# Reading the interface of a minibinder for a HicB-like antitoxin

The target is a HicB-like antitoxin domain-containing protein from Sulfurimonas. The binding site spans several strands, neighboring loops and helices, mixing nonpolar side chains with many acidic ones.

Target sequence: MCIMRNKKGNILKYVAFVFQDEDEFTAVVPDISGCIASDDTEEEACEAVLDAVELCLEDEELPRANTLEYFTDEVLNKLGLPLNASKYIVDVEDEGYNSYGAKLLS

Starting design, an 88-residue helical minibinder: SEEEVERELDEAARILVELFREGRITFMQALRTFLRIIDELAEEAEEEEEEEEEEAGLSRSQRRRRYLHKYPGALARLQRELQEVLAQ

The two are predicted to dock like this:
């Protein structure tokens, strides 16, 4: 007889970068393809990128999440990200029946 | 039309990839420029359809998100092509 433990609620932590370029703020989640947003304030850009996360992950398998340590200065330069970008953690959790929730953590 | 929009997005993506390959813009500059193009297209579409929808209350980011939903692979394809250039 086998007792199977049900493990649900996978949580992946993606790194988001937010920076100002000229008169707007841009937020990007490099590990999620197409997950980029810009707006007039940092707060608005953060909100926009969370919406982008949900859109980009709709009906998709969760991509691999690199840790903050992966994003060295060399990697940031290669991506064209400023070294002084604000860093946030985006928690993405499986809410069960094909839904995902995302929120920024400072 | 949607076919016209897709053609415009494909052309814009081609130009941005070429600029990136030539070292004229960075990876992030290409993505941000594409988002600005999306904003322009969404604004033009909103002007043509404003009587039919309540989009006139939406922020720039909300309009962008709705427009990207109509063309779900456009930004992802651009990013994938840029990543292929980086891998060379």
């Amino acid at each position: 007889m086998c007792i199977m433990r049900n493990k649900k609620g996978n949580i992946l932590k993606y790194v988001a970068f937010v920076f100002q370029d000229e008169d707007e703020f841009t937020a990007v989640v490099p590990d999620i393809s197409g997950c980029i947003a810009s707006d007039d304030t940092e707060e608005e850009a953060c909100e926009a990128v969370l919406d982008a996360v949900e859109l980009c992950l709709e009906d998709e398998e969760l991509p691999r999440a690199n840790t903050l340590e992966y994003f060295t200065d060399e990697v940031l330069n290669k991506l064209g990200l400023p070294l002084n970008a604000s860093k946030y953690i985006v928690d993405v959790e499986d809410e069960g029946y094909n839904s995902y929730g995302a929120k920024l953590l400072s | 039309s949607e076919e016209e929009v897709e053609r415009e997005l494909d052309e814009a993506a081609r130009i941005l990839v070429e600029l990136f390959r030539e070292g004229r813009i960075t990876f992030m500059q290409a993505l941000r420029t594409f988002l600005r193009i999306i904003d322009e297209l969404a604004e033009e579409a909103e002007e043509e359809e404003e009587e039919e929808e309540e989009e006139a209350g939406l922020s720039r980011s909300q309009r962008r998100r709705r427009y990207l939903h109509k063309y779900p692979g456009a930004l992802a394809r651009l990013q994938r092509e840029l990543q292929e250039v980086l891998a060379q």

All structures and outcomes here come from computation, with no experimental measurement. Each variant is built on and compared with the baseline, the best design so far. Substitutions always refer to the binder.

## R32S, R36Y and R60Q

Problem: Binder Arg32 lies against target Thr26 and forms salt bridges with Asp21 and Glu24. Arg60 pairs with target Asp40, while Arg36 has no steady partner. What happens when all three arginines go?

Solution: The variant ranks about level, so the baseline stays. Ser32 only grazes target Ile36, the other new side chains find no lasting contact, and the binder shifts. These salt bridges appear dispensable, though the shift complicates the reading.

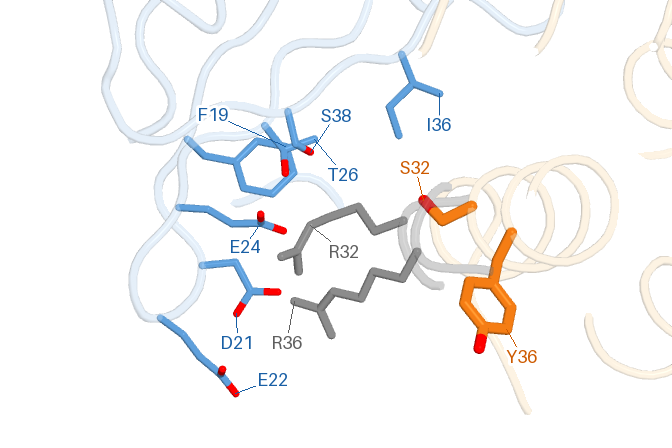
R32S and R36Y near target Asp21, Glu24 and Thr26, with old side chains gray, new ones orange and target residues blue. Each close-up shows one of several predicted models, with close polar atoms joined by dashes; the text counts only contacts that most of the models share.

## R32I

Problem: Arg32, on the binder's second helix, pairs with target Asp21 and Glu24. How does isoleucine compare?

Solution: It ranks far higher and becomes the baseline. Ile32 packs against target Phe19 and Thr26, while binder Arg36 takes up salt bridges with target Asp21 and Glu22. A branched hydrocarbon probably suits this strand surface, and the neighboring arginine can still serve the acids.

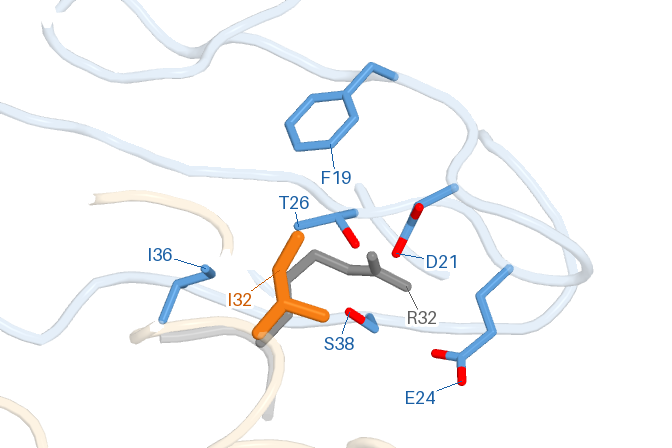
R32I with target Phe19, Asp21, Glu24 and Thr26.

## F27M, I32F and A76G

Problem: Binder Phe27 rests on target Leu79, Ile32 on Phe19 and Thr26, and Ala76 on Ser33. What does reshaping all three do?

Solution: The variant ranks far lower, with no reliable binding arrangement predicted. Phenylalanine might crowd position 32, methionine might pack less well, or glycine might loosen the fourth helix. These effects cannot be separated.

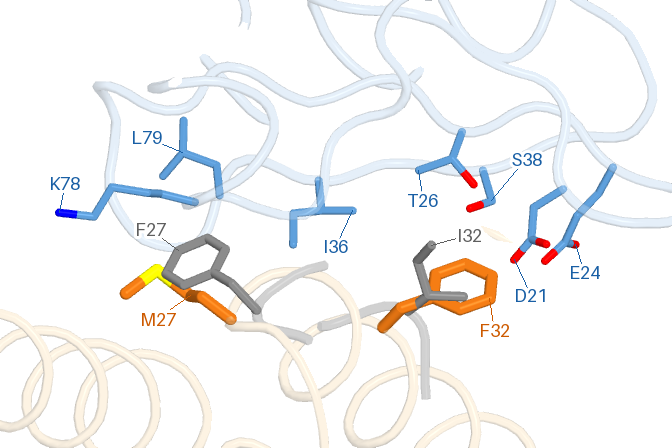
I32F and F27M near target Thr26 and Leu79.

## E8R and Q83E

Problem: Glu8, on the binder's first helix, has no steady target contact, and Gln83 only brushes target Pro30 and Ser33. Does changing their charges matter?

Solution: The pair ranks higher, and both substitutions carry forward. Arg8 still has no partner and Glu83 makes the same glancing contact, so the contacts do not explain the gain.

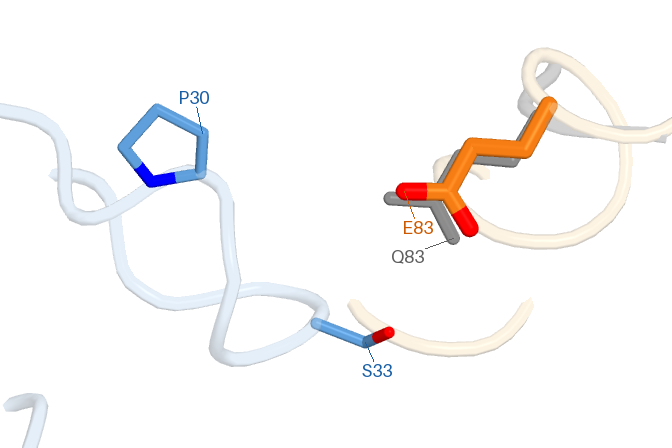
Q83E beside target Pro30 and Ser33.

## M28A and R64M

Problem: Binder Met28 nestles among target Phe19, Val28, Gly80 and Leu81, with a backbone hydrogen bond to Leu79. Arg64 bonds to the backbone of target Ser38. How do alanine and methionine fare?

Solution: This variant ranks lower. Ala28 keeps the backbone bond but packs only on target Gly80, and Met64 has no steady contact. An underfilled hydrophobic pocket is a plausible cause, though either substitution could contribute.

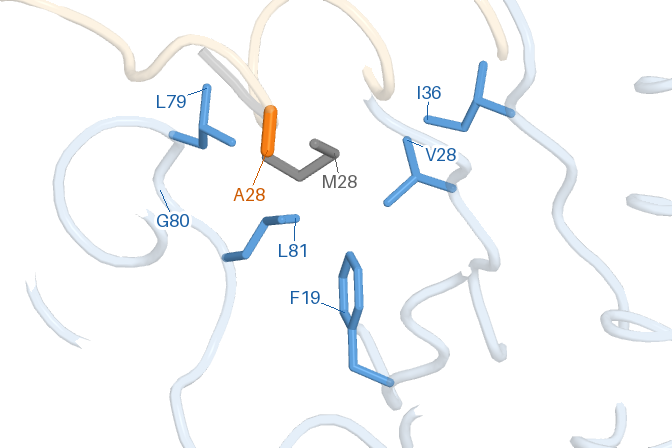
M28A among target Phe19, Val28, Gly80 and Leu81.

## H69R

Problem: His69, on the binder's third helix, now only skims target Leu55. What does a longer side chain do?

Solution: The ranking hardly moves, and histidine stays. Arg69 does pack against target Leu55, but that contact apparently adds little.

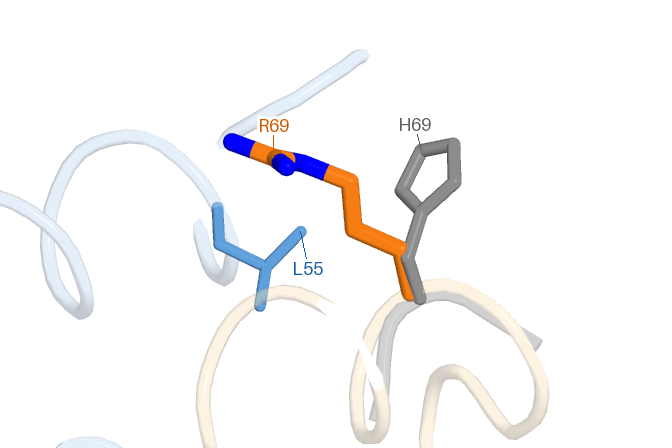
H69R beside target Leu55.

## F27Y, R36K and L75R

Problem: Binder Phe27 touches target Leu79, Arg36 pairs with Asp21 and Glu22, and Leu75 covers Gly34 and Ile36. What follows from substituting them together?

Solution: The design ranks far lower, and its placement on the target becomes uncertain. L75R is a natural suspect because it puts charge against a nonpolar patch, but it is not tested alone.

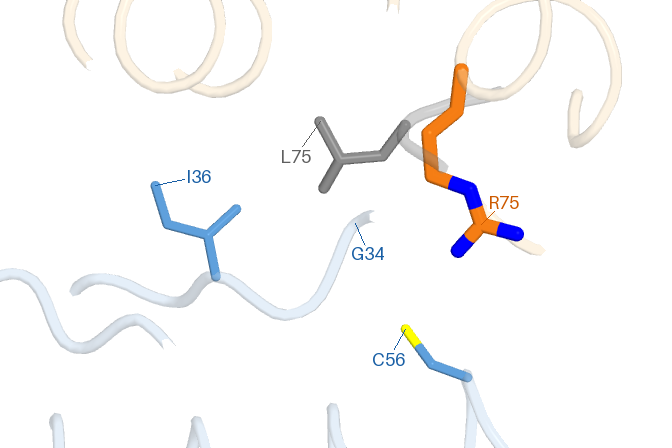
L75R near target Gly34, Ile36 and Cys56.

## L31F and S61Y

Problem: Binder Leu31 leans on target Ile36, and Ser61 hydrogen-bonds to Asp39 and the Ser38 backbone. How do aromatic rings fare here?

Solution: They rank far lower, yielding no trustworthy model of the complex. Both side chains grow, so crowding at either position is a reasonable guess.

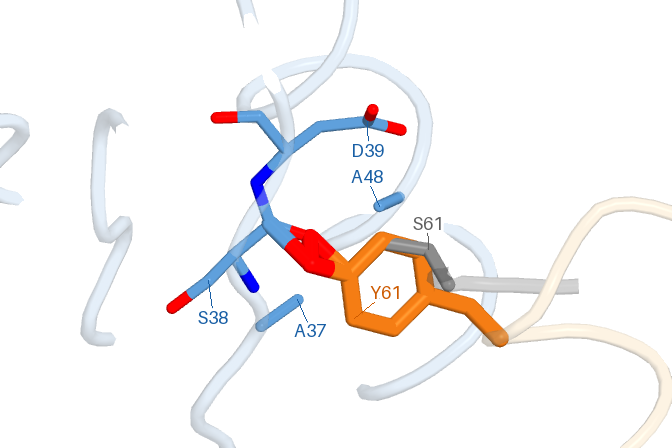
S61Y near target Ala37, Ser38, Asp39 and Ala48.

## R64L

Problem: Binder Arg64 donates a hydrogen bond to the target's Ser38 backbone. What changes with leucine?

Solution: The ranking is essentially unchanged, and arginine stays. Leu64 has no steady contact, while binder Arg65 trades its salt bridge with target Asp51 for a bond to the Ile36 backbone and packing on Ala52. That rearrangement may compensate. The result also suggests that M28A drove the earlier drop with R64M.

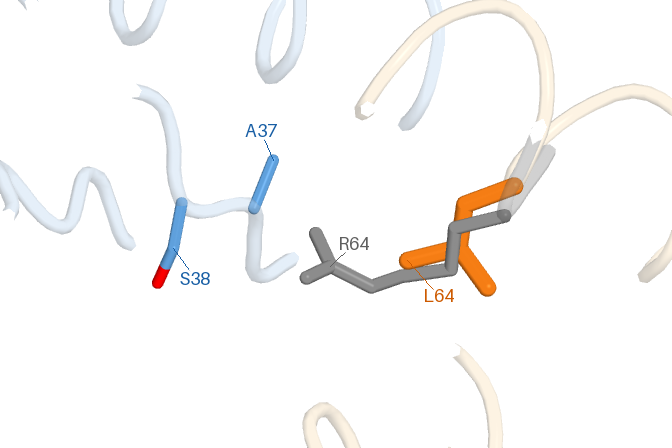
R64L beside target Ala37 and Ser38.

## Q79I

Problem: Gln79, on the binder's fourth helix, touches target Ser33 and hydrogen-bonds to the backbone at Pro30 and Gly34. Can isoleucine stand in?

Solution: This lone substitution ranks far lower. Ile79 packs on target Gly34 but cannot make those hydrogen bonds, and binder Phe27 and Met28 lose contacts with target Leu79. The glutamine amide likely anchors the binder by satisfying the loop's exposed backbone.

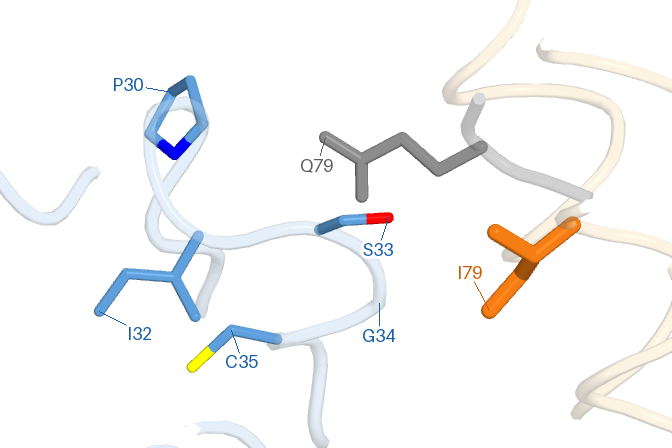
Q79I beside target Pro30, Ser33 and Gly34.

## L35H and E83S

Problem: Binder Leu35 sits on target Ile36 and Ala37, while Glu83 grazes Pro30 and Ser33. What do histidine and serine bring?

Solution: The variant ranks far lower. His35 touches the same residues, Ser83 has no steady contact, and binder Met28 loses target Phe19. A polar ring may suit this nonpolar patch poorly, although losing Glu83 could also matter.

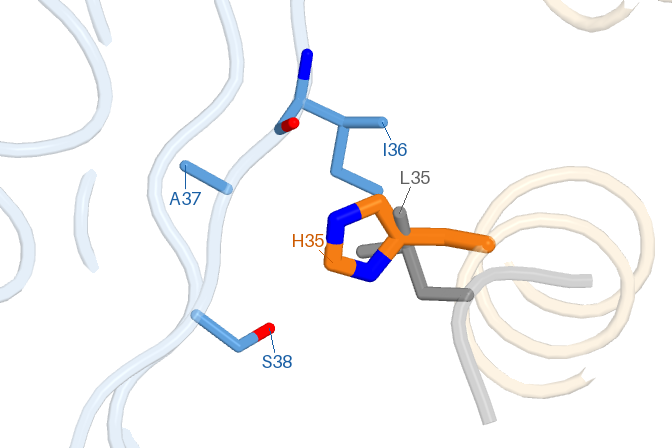
L35H with target Ile36, Ala37 and Ser38.

## M28S

Problem: Binder Met28 occupies the pocket lined by target Phe19, Val28, Gly80 and Leu81. How does a small polar residue do?

Solution: Serine ranks far lower. It keeps the backbone bond to target Leu79 and adds a side-chain bond there, but the pocket packing disappears. Together with the alanine variant, this suggests that position 28 needs nonpolar bulk.

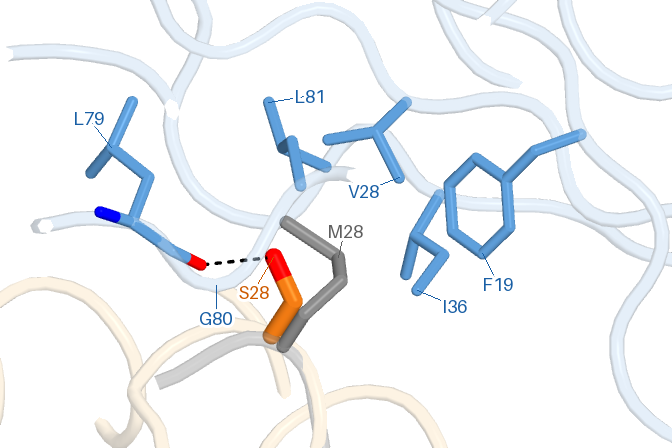
M28S among target Phe19, Val28, Leu79 and Leu81.

## E83K and L86E

Problem: Binder Glu83 lightly touches target Pro30 and Ser33, and Leu86 lies against Lys78. What happens with lysine and glutamate in their places?

Solution: The pair ranks far lower, and no dependable complex emerges. Glutamate might have paired with target Lys78, but opposite charges evidently guarantee nothing. The modest original contacts leave the size of the drop unexplained.

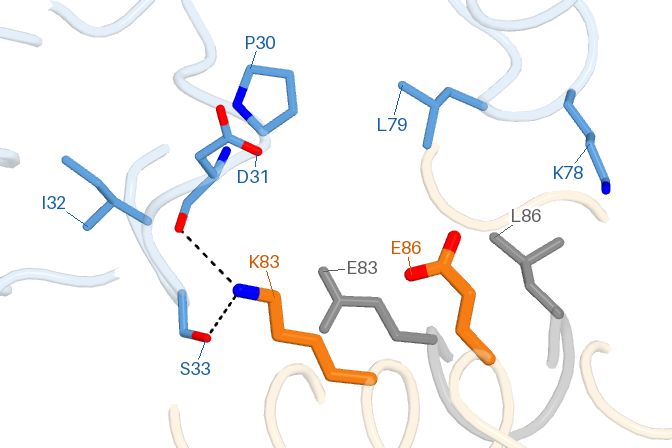
E83K and L86E near target Pro30, Ser33 and Lys78.

## M28I, D39Y and A76K

Problem: Binder Met28 fills the pocket by target Val28 and Leu81, Asp39 has no steady partner, and Ala76 touches target Ser33. How does this combination compare?

Solution: It ranks far higher, and all three substitutions enter the baseline. Ile28 no longer reaches target Phe19 but packs on Val28, Leu79, Gly80 and Leu81, keeping the backbone bond. Tyr39 hydrogen-bonds to the target's Ser38 backbone. Lys76 reaches the backbone of target Cys56 and pairs with Glu60.

Removing an acid and adding a base plausibly suits this acidic target, but no single substitution can take the credit.

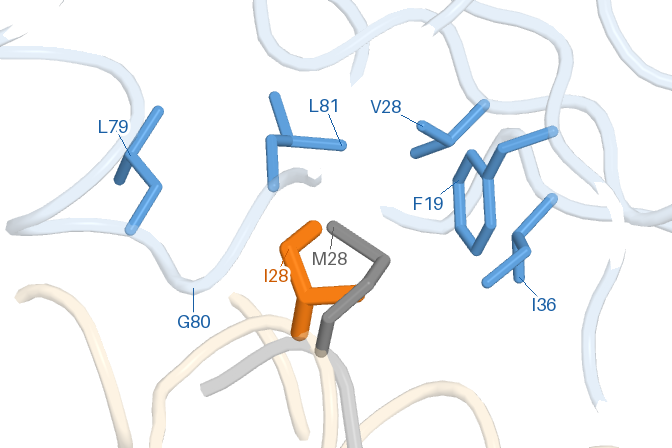
M28I among target Phe19, Val28, Leu79, Gly80 and Leu81.

## L75M

Problem: Binder Leu75 covers target Gly34 and Ile36. Does methionine behave differently?

Solution: The two rank about equally, so leucine remains. Met75 covers the same residues, suggesting that this patch accepts either nonpolar shape.

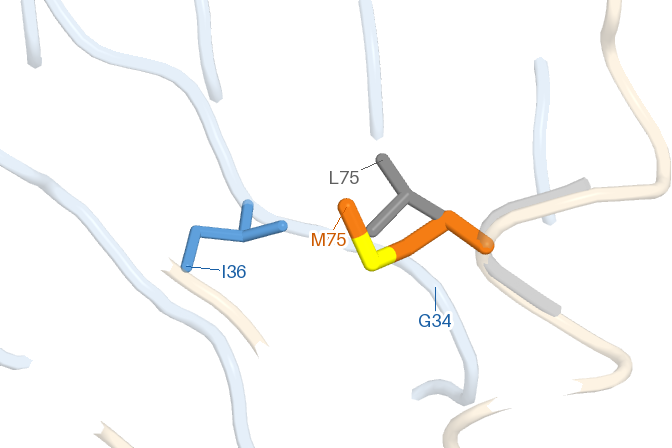
L75M against target Gly34 and Ile36.

## Y39K and L68M

Problem: Binder Tyr39 bonds to the target's Ser38 backbone, and Leu68 skims Ile36, Ala37 and Leu55. What do lysine and methionine change?

Solution: The variant ranks lower. Lys39 pairs with target Glu24 and bonds to Ser38, while Met68 packs on Ala37 and Ser38. However, binder Arg60 loses its salt bridges to target Glu24 and Asp40, and Leu35 loses Ser38. The new contacts may simply displace more useful ones.

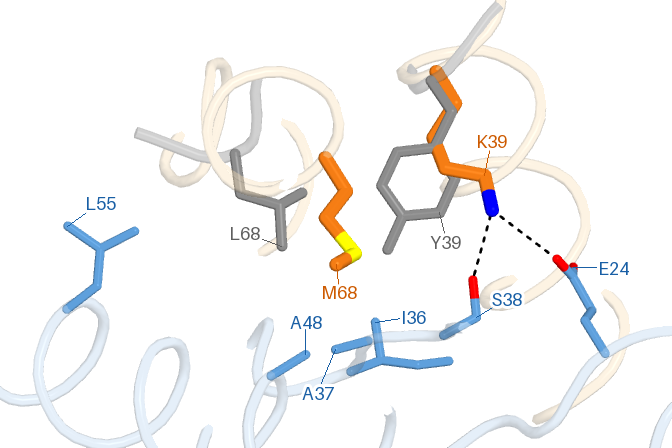
L68M and Y39K near target Glu24, Ala37 and Ser38.

## R36G, R64L and R65V

Problem: Binder Arg36 pairs with target Asp21, Arg64 with Glu24, and Arg65 with Glu47. How does the design fare with neutral replacements?

Solution: It ranks far lower. Gly36 has no steady contact, Leu64 touches target Ala37, and Val65 touches Asp51. The salt bridges vanish, as does binder Tyr39's hydrogen bond. R64L alone made little difference on an earlier baseline, so the other losses, or glycine weakening the helix, may matter more.

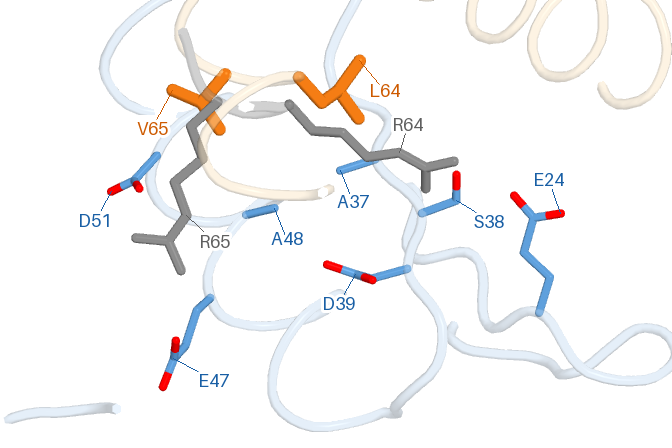
R65V and R64L near target Glu24, Ala37, Glu47 and Asp51.

## R65Y, R80H and L86Q

Problem: Binder Arg65 lies along target Asp51 and pairs with Glu47, Arg80 pairs with Glu60, and Leu86 grazes Lys78. What is the effect of this trio?

Solution: The result ranks lower. Tyr65 rests on target Asp51, His80 bonds to Ser33, and Gln86 makes only slight contact. Giving up the salt bridges to target Glu47 and Glu60 is a likely cost.

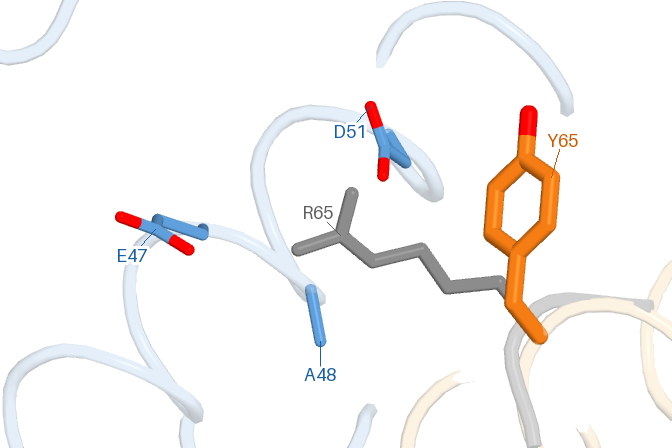
R65Y beside target Glu47, Ala48 and Asp51.

## H69R and E81A

Problem: Binder His69 now hydrogen-bonds to target Asp51 and packs on Leu55, while Glu81 has no steady partner. How do arginine and alanine compare here?

Solution: The ranking holds about steady, and the baseline is kept. Arg69 retains target Leu55, and Ala81 stays out of contact. Binder Arg65 gains a salt bridge to target Asp51, perhaps offsetting the lost hydrogen bond.

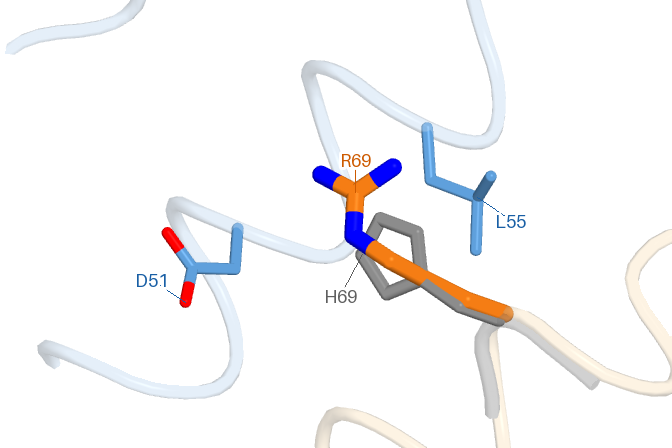
H69R beside target Asp51 and Leu55.

## The final design

The best design carries E8R, M28I, R32I, D39Y, A76K and Q83E. It ranks far higher than the start, and its interface is predicted with confidence.

Final sequence: SEEEVERRLDEAARILVELFREGRITFIQALITFLRIIYELAEEAEEEEEEEEEEAGLSRSQRRRRYLHKYPGALKRLQRELEEVLAQ

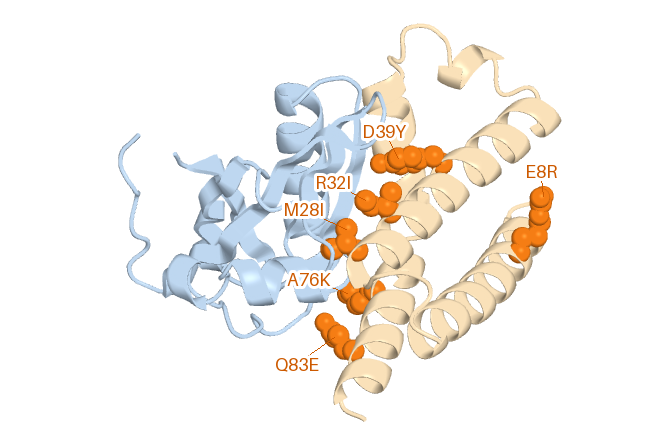
The whole final complex, with the target pale blue, the binder pale orange and the side chains that differ from the start as orange spheres.

## What this target wants

The predictions favor a nonpolar center. Binder position 28 needs enough hydrophobic bulk, such as isoleucine or methionine, for the pocket by target Val28 and Leu81. Isoleucine suits position 32 against target Phe19 and Thr26, and leucine or methionine suits position 75 over Gly34 and Ile36. Binder Phe27 and Leu35 look worth keeping, though neither was changed alone.

Around that center, the models favor polar side chains that meet the target's backbone, most clearly Gln79, with Ser61 and Tyr39 also hydrogen-bonding at the interface. Basic residues at binder positions 36, 65, 76 and 80 complement target Asp21, Glu47 and Glu60, although that evidence comes from combined substitutions. Positions 64 and 69 appear more forgiving.

The predictions argue against shrinking residue 28 or replacing the amide at 79 with a hydrocarbon. More tentatively, they disfavor polar or charged groups at 35 and 75, added aromatic bulk at 31, 32 or 61, and giving up Glu83.